The target is the small subunit of phosphomevalonate dehydratase.

Target sequence: MEIKGRSISKGIVEGEALVSHKPISFLGGVNKEGIVVDRESDIYGKSIKDRILVFPTGKGSTVGSYVIYALGRKGILKGIVNRECEPIVATGAILGRIPLVDNIDISKIETGDWVVLDGDKGIVKIYKRD

Starting antibody Fv, with its heavy (H:) and light (L:) chains each numbered sequentially: VH: EVKLLESGPGLVQPSQTLSLTCTVSGFSLTHYSVSWVRQPPGKGLEWIAAISLIGNKKYNSALKSRLSINRDTSKSQVFLKMNSLQTEDTAIYFCTRGRSASSLRYWGPGTMVTVSS VL: DIQMTQSPPSLSASLGDKVTITCQASQDIRTHLAWYQQKPGKAPRQLIRYASTLALGTPSRFSGSGSGRDFSFSISNVASEDIASYYCLQARSLNTFGAGTKLEIK

Structure prediction before any mutation:
């Protein structure tokens, strides 16, 4: 399945999807090892490492851009797919060189799907488990 | 029908470079990854390299300095090169199809490579 | 790299027995583990994927369980056609096979 969205941050990556159906706060919600530590999150305790993180939109502090940037520099946050990207996430992704596509119907993506994220063309390809 | 078929030189000498080809049919290399796995006679399986559906290359860390994997998607072929062959590289070499985790499901029959002077 | 410790290296069983093989990962691999059967002179056949999901065509007497670091594979009602070597494979980070378990029938 191929879905056309909007390119926010360039680059092409692939990985297993981790899907949150709730907004994510990066400051205070994701630690520097990439573990989701927000107890209100539907992915609490999960690791974003080696995954394509799929969520509707960001929330919380503007300092969240620096958390995203740091996670990208460490190679922990591999790629982002959003329903609608907000400026904090976009800024962090661009500076952290994390590929990001938004305007995606994220209900089409399940945790465990293999995702090819083309941030250059604004395309998300979804491969269900084999 | 998904098929993979390995081809290679059979017999090679130490210090030479091994060149293997995996020819695939029944699927596109742009939709699936291909891995190389080897098995020395009487021994276990060893994963050695993969090329992903978008062309990302992965190598077994112990062998990485001697390995190169490439593909030609228009010819449905995947290539493996291994430099500086030693007798310990004697093995059956398999190619196998994957895409997601835990997914080396389709295998070729393997090709025997003997490294001997 | 992730190491896989598979036990035992060999098994001898009678027809109808239940046998169990284990694999331990050096770090958390979630459920990114598969089990393979290999008969002499043949390519490996995938029996189980995602630790516990039977691959297409796998008889129901085969089962797998586990998550994280500790995994088990069992054959109930062992039959003569089950004479083979069995391998686990982790696919969380690169790929690593266990050392294998040779099953023989007495």

All structures and binding effects described here were predicted by computation, and none was measured in a laboratory.

The first mutant combined R to F at position H:99, in CDR-H3, with R to N at position L:49, in the framework. Predicted binding was weaker than for the starting design. Each arginine had made a hydrogen bond to the target's backbone, H:R99 at K128 and L:R49 at D130. The phenylalanine still lay against target W114 and Y127 and also reached D130, but both bonds were gone, which may explain the loss.

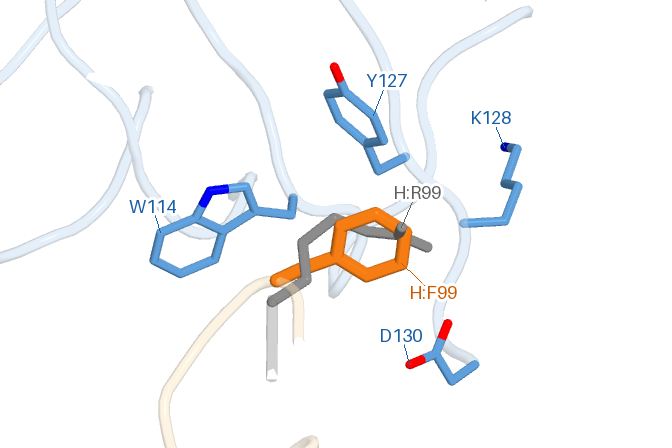
R to F at position H:99 beside target W114, Y127, K128 and D130, with the old side chain gray, the new one orange and target residues blue. The close-ups each come from a single predicted structure, whose polar contacts are dashed; the discussion ignores those that don't recur across predictions.

With R to V at position H:99 and R to D at position L:49, predicted affinity fell sharply from the start. The same two hydrogen bonds disappeared, although the valine still touched W114 and Y127. An aspartate might be unwelcome near the target's acidic D130, but L:D49 made no lasting contact to confirm this.

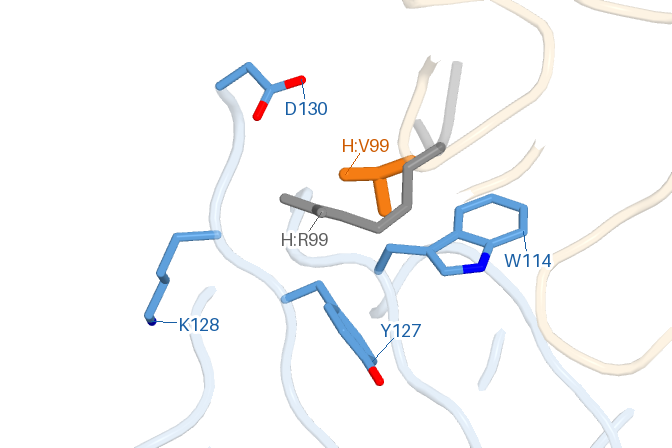
R to V at position H:99, with target W114, Y127, K128 and D130.

On its own, R to Q at position H:99 was predicted to impair binding. Glutamine preserved the bond to the K128 backbone and met D130, but left W114 and Y127. That bond alone was apparently not enough to replace what arginine offered.

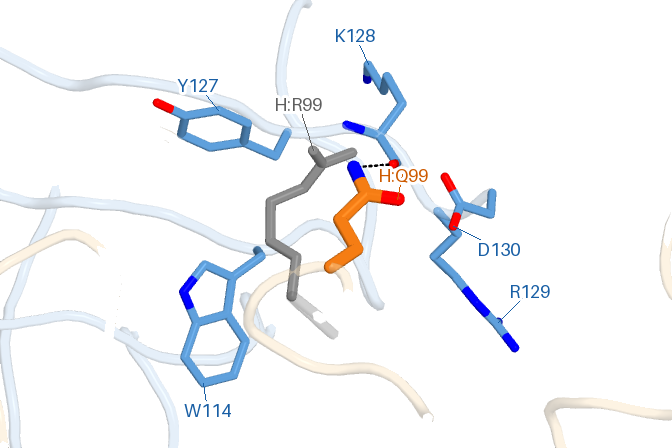
R to Q at position H:99, with target W114, Y127, K128, R129 and D130.

Pairing R to Q at position H:99 with T to D at position L:31, in CDR-L1, gave stronger predicted binding than the start. H:Q99 now touched only Y127. Where the threonine had made no stable contact, L:D31 formed a salt bridge with target R129, despite lying near the acidic E16. Since the glutamine alone had been unfavorable, the credit went to the aspartate, probably for that charge pairing. This mutant became the running best.

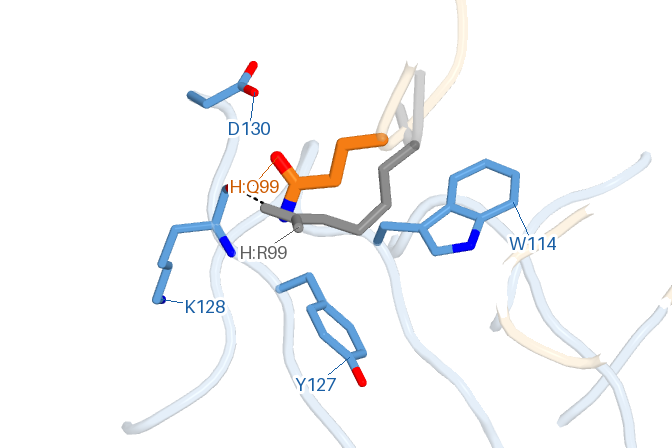
R to Q at position H:99 in the double mutant, with target W114, Y127, K128 and D130.

The next mutant carried N to R at position H:56 in CDR-H2, R to E at position L:30 and H to N at position L:32 in CDR-L1, and Y to W at position L:50 in CDR-L2. It was inferior to the running best by the score. L:E30 formed a salt bridge with target R51, and L:W50 stayed against R129. However, H:56 lost its hydrogen bond to target E14, and L:32 lost its bond to E16. Those losses may have outweighed the new bridge.

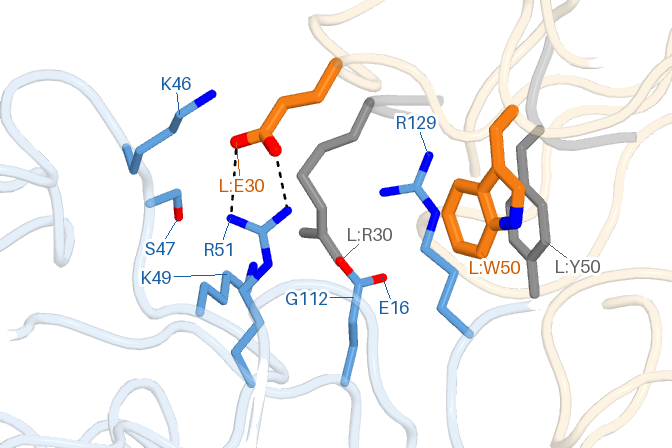
R to E at position L:30 and Y to W at position L:50, with target residues including E16, K46, R51 and R129.

Together, N to Q at position H:56 and Y to Q at position L:50 were expected to hurt badly. The longer amide at H:56 only grazed E14, and the hydrogen bond was again missing. L:Q50 still met R129, but without an aromatic face to offer the arginine. Either change could have been costly.

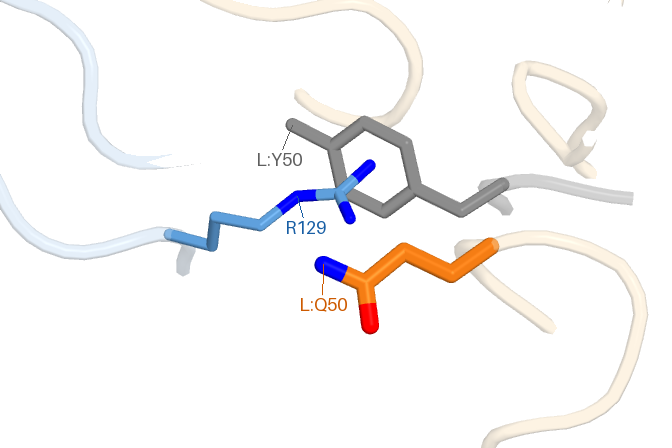
Y to Q at position L:50, beside target R129.

Predicted affinity also fell steeply with Y to R at position L:50 and R to Y at position L:92, in CDR-L3. The first put a positive charge against R129, while the second removed a salt bridge to target D50. Both plausibly worsened the charge match.

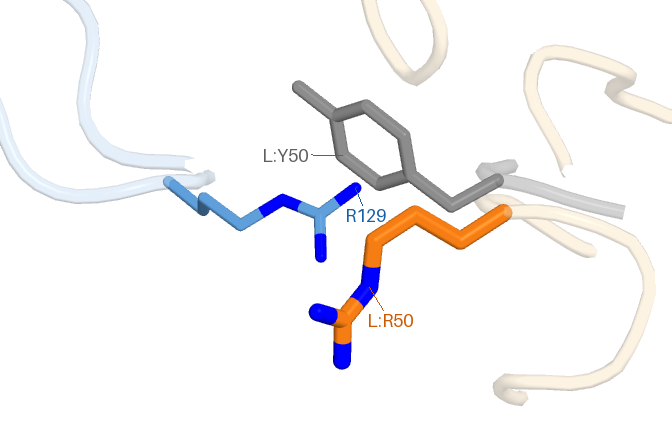
Y to R at position L:50, beside target R129.

A mutant with S to T at position H:103, in CDR-H3, and Y to G at position L:50 had weaker predicted binding. The threonine made fuller contact with D130 than the serine had. Glycine, however, nearly abandoned R129, which now had the like-charged L:R49 nearby. The small gain seemingly could not pay for the missing ring.

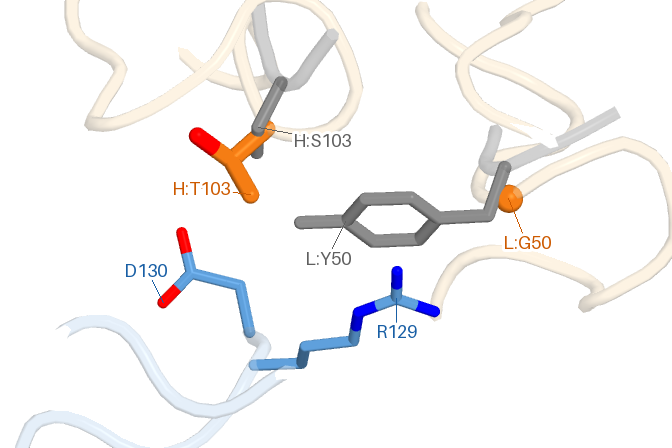
Y to G at position L:50 and S to T at position H:103, with target R129 and D130.

Next came H to Y at position H:31 in CDR-H1, R to H at position L:30, D to Y at position L:31 and Y to Q at position L:50. This mutant was far inferior by the score. The replaced residues had engaged Y127, E16, R51 and R129. The new complex could not be modelled reliably, so its contacts offered no explanation.

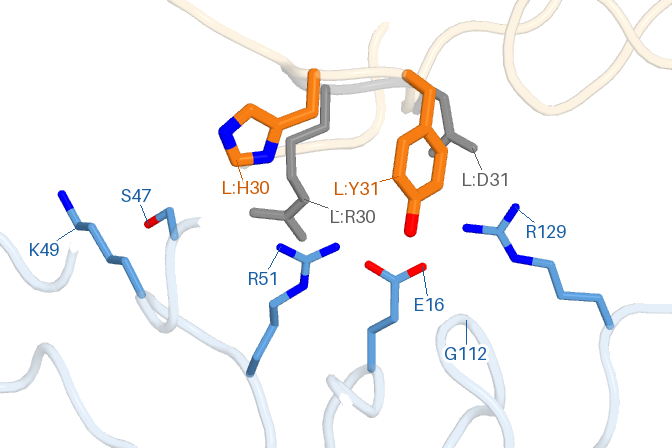
R to H at position L:30 and D to Y at position L:31, overlaid on the earlier design's pose, with target residues including E16, R51 and R129.

Taken alone, R to E at position L:30 was predicted to improve binding. The arginine had bridged to E16 but also pressed against the positive R51. Glutamate turned that likely repulsion into a salt bridge. Elsewhere, H:L53 reached W114, L:H32 settled against E16 and L:R92 bonded to the backbone of target K49, while L:D31 lost its bridge to R129. This became the running best, showing that a useful mutation had been hidden in an earlier, unfavorable combination.

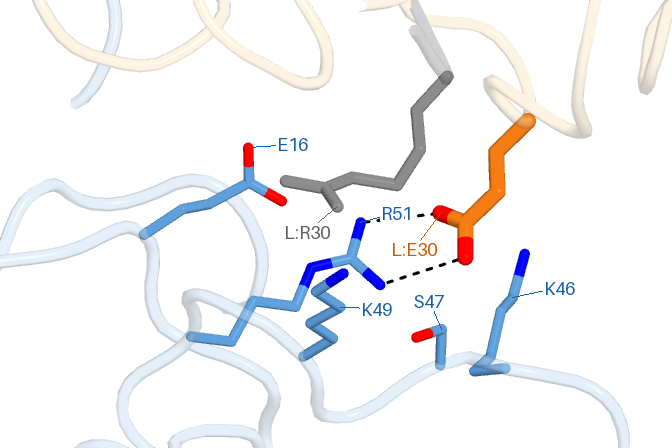
R to E at position L:30, with target E16, K46, S47, K49 and R51.

With H to A at position H:31 and L to W at position H:53, in CDR-H2, predicted binding was much weaker. The histidine had rested on Y127, and the leucine on a hydrophobic patch formed by target W114, V116 and Y127. Tryptophan may have been too bulky there, but that remained a guess because the mutant's placement on the target was uncertain.

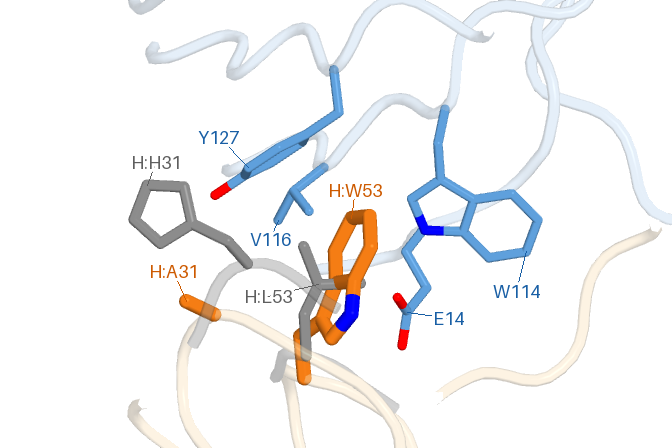
L to W at position H:53 and H to A at position H:31, with target E14, W114, V116 and Y127.

Two CDR-H2 mutations, S to A at position H:52 and K to R at position H:58, left predicted affinity essentially unchanged. Alanine gave up the serine's hydrogen bond to E14, and H:R58 came near the like-charged target K78. In return, the H:L53 backbone bonded to E14, and H:I54 extended its contacts to target I12 and V13. Gains and losses appeared to cancel, and neither mutation was retained.

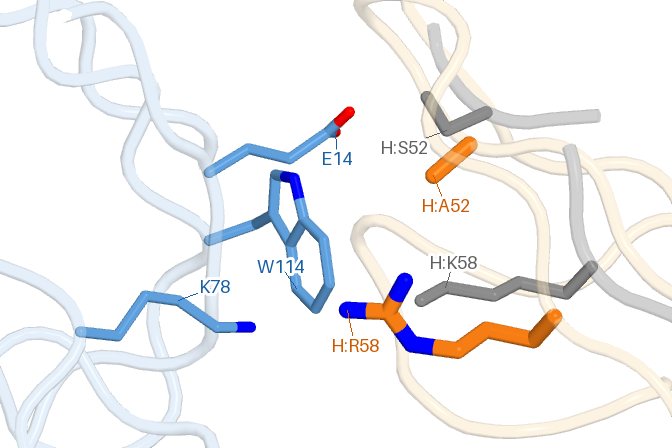
S to A at position H:52 and K to R at position H:58, with target E14, K78 and W114.

In CDR-H3, R to T at position H:97 with S to N at position H:102 was expected to hurt. Threonine lost the salt bridge to D130, and the asparagine merely brushed W114. Yet H:R105 took over the bridge, H:A101 reached W114 and L:D31 rejoined R129, so the contacts did not readily explain the decline.

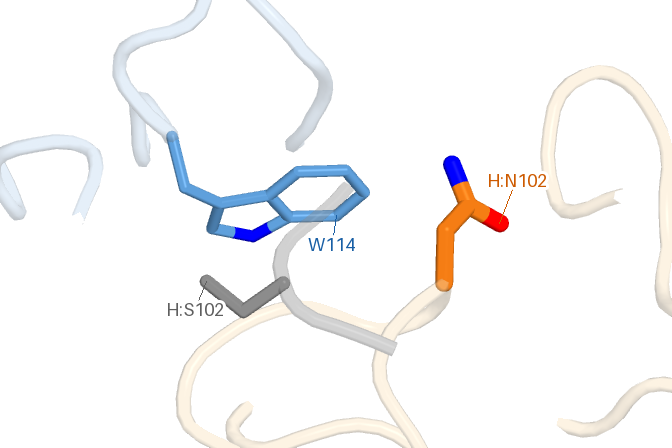
S to N at position H:102 near target W114, with the old binder overlaid on the new pose.

Another mutant joined I to A at position H:54, S to N at position H:100, S to G at position H:102 and R to W at position L:49. It was predicted to impair binding severely. H:A54 no longer reached V116, H:N100 largely lost the serine's contact with W114, and L:W49 touched D130 without the backbone hydrogen bond. Position H:102 made no lasting contact either way. Poorer coverage of the hydrophobic patch was one plausible cause.

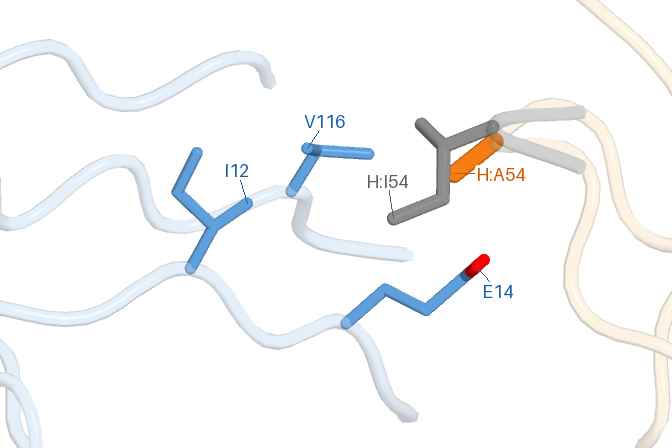
I to A at position H:54, with target I12, E14 and V116.

The following mutant had H to D at position H:31 and S to I at position H:33 in CDR-H1, plus S to A at position H:52 and N to T at position H:56. Predicted affinity rose, making it the running best. H:D31 stayed against Y127, and H:I33 added a nonpolar contact with W114 that the serine had lacked. H:A52 again gave up a bond to E14, and H:L53 and H:I54 made the same gains as before. Unlike arginine or glutamine, the compact H:T56 kept a side-chain hydrogen bond to E14 and added a backbone one. The extra contacts probably helped, though no single mutation could be credited.

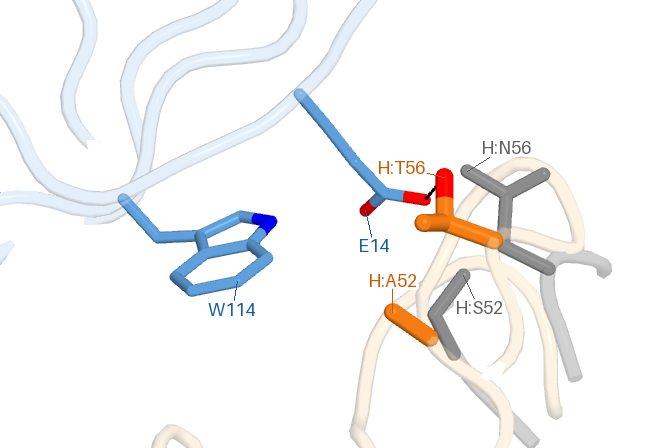
N to T at position H:56 and S to A at position H:52, with target E14 and W114.

G to S at position H:55, in CDR-H2, was about level with the running best by the score. Both residues only skimmed E14, and a new contact between L:E30 and target K46 brought no evident benefit. The glycine stayed.

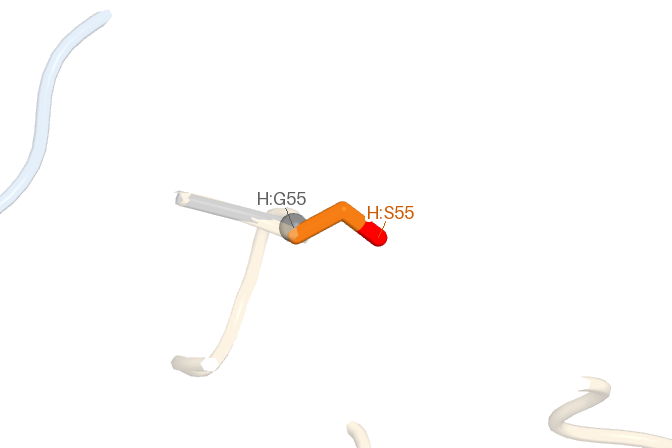
G to S at position H:55, with no target residue close enough to be drawn.

The overall best was therefore the mutant carrying H:D31, H:I33, H:A52, H:T56, H:Q99, L:E30 and L:D31. Its interface was modelled with confidence, and its predicted binding was far stronger than the starting design's.

Final sequence: VH: EVKLLESGPGLVQPSQTLSLTCTVSGFSLTDYIVSWVRQPPGKGLEWIAAIALIGTKKYNSALKSRLSINRDTSKSQVFLKMNSLQTEDTAIYFCTRGQSASSLRYWGPGTMVTVSS VL: DIQMTQSPPSLSASLGDKVTITCQASQDIEDHLAWYQQKPGKAPRQLIRYASTLALGTPSRFSGSGSGRDFSFSISNVASEDIASYYCLQARSLNTFGAGTKLEIK

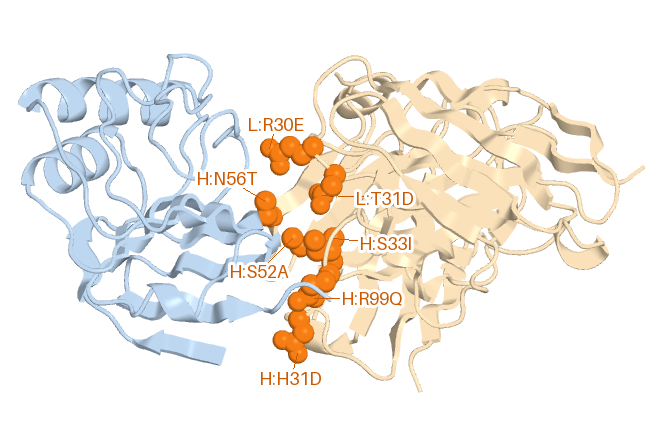
The whole final complex, with the target pale blue, the binder pale orange and side chains that differ from the start as orange spheres.

For this target, the predictions favor aliphatic side chains at H:33, H:53 and H:54 over the patch formed by W114, V116 and Y127, with H:31 also resting on Y127. They favor hydrogen bonds to E14 from the CDR-H2 backbone and a short polar residue at H:56, and to E16 from histidine at L:32. The target's arginines appear to want a glutamate at L:30 for R51 and a tyrosine at L:50 for R129, while arginine at L:92 holds the backbone of S47 and K49. Aspartate at L:31 was also favored, although its bridge to R129 came and went.

The predictions argue against positive charge at L:30 or L:50, long side chains at H:56, extra bulk at H:53, a trimmed H:54 and loss of the arginine at L:49. Apart from the L:30 result, those warnings came from combined mutations and remain less certain.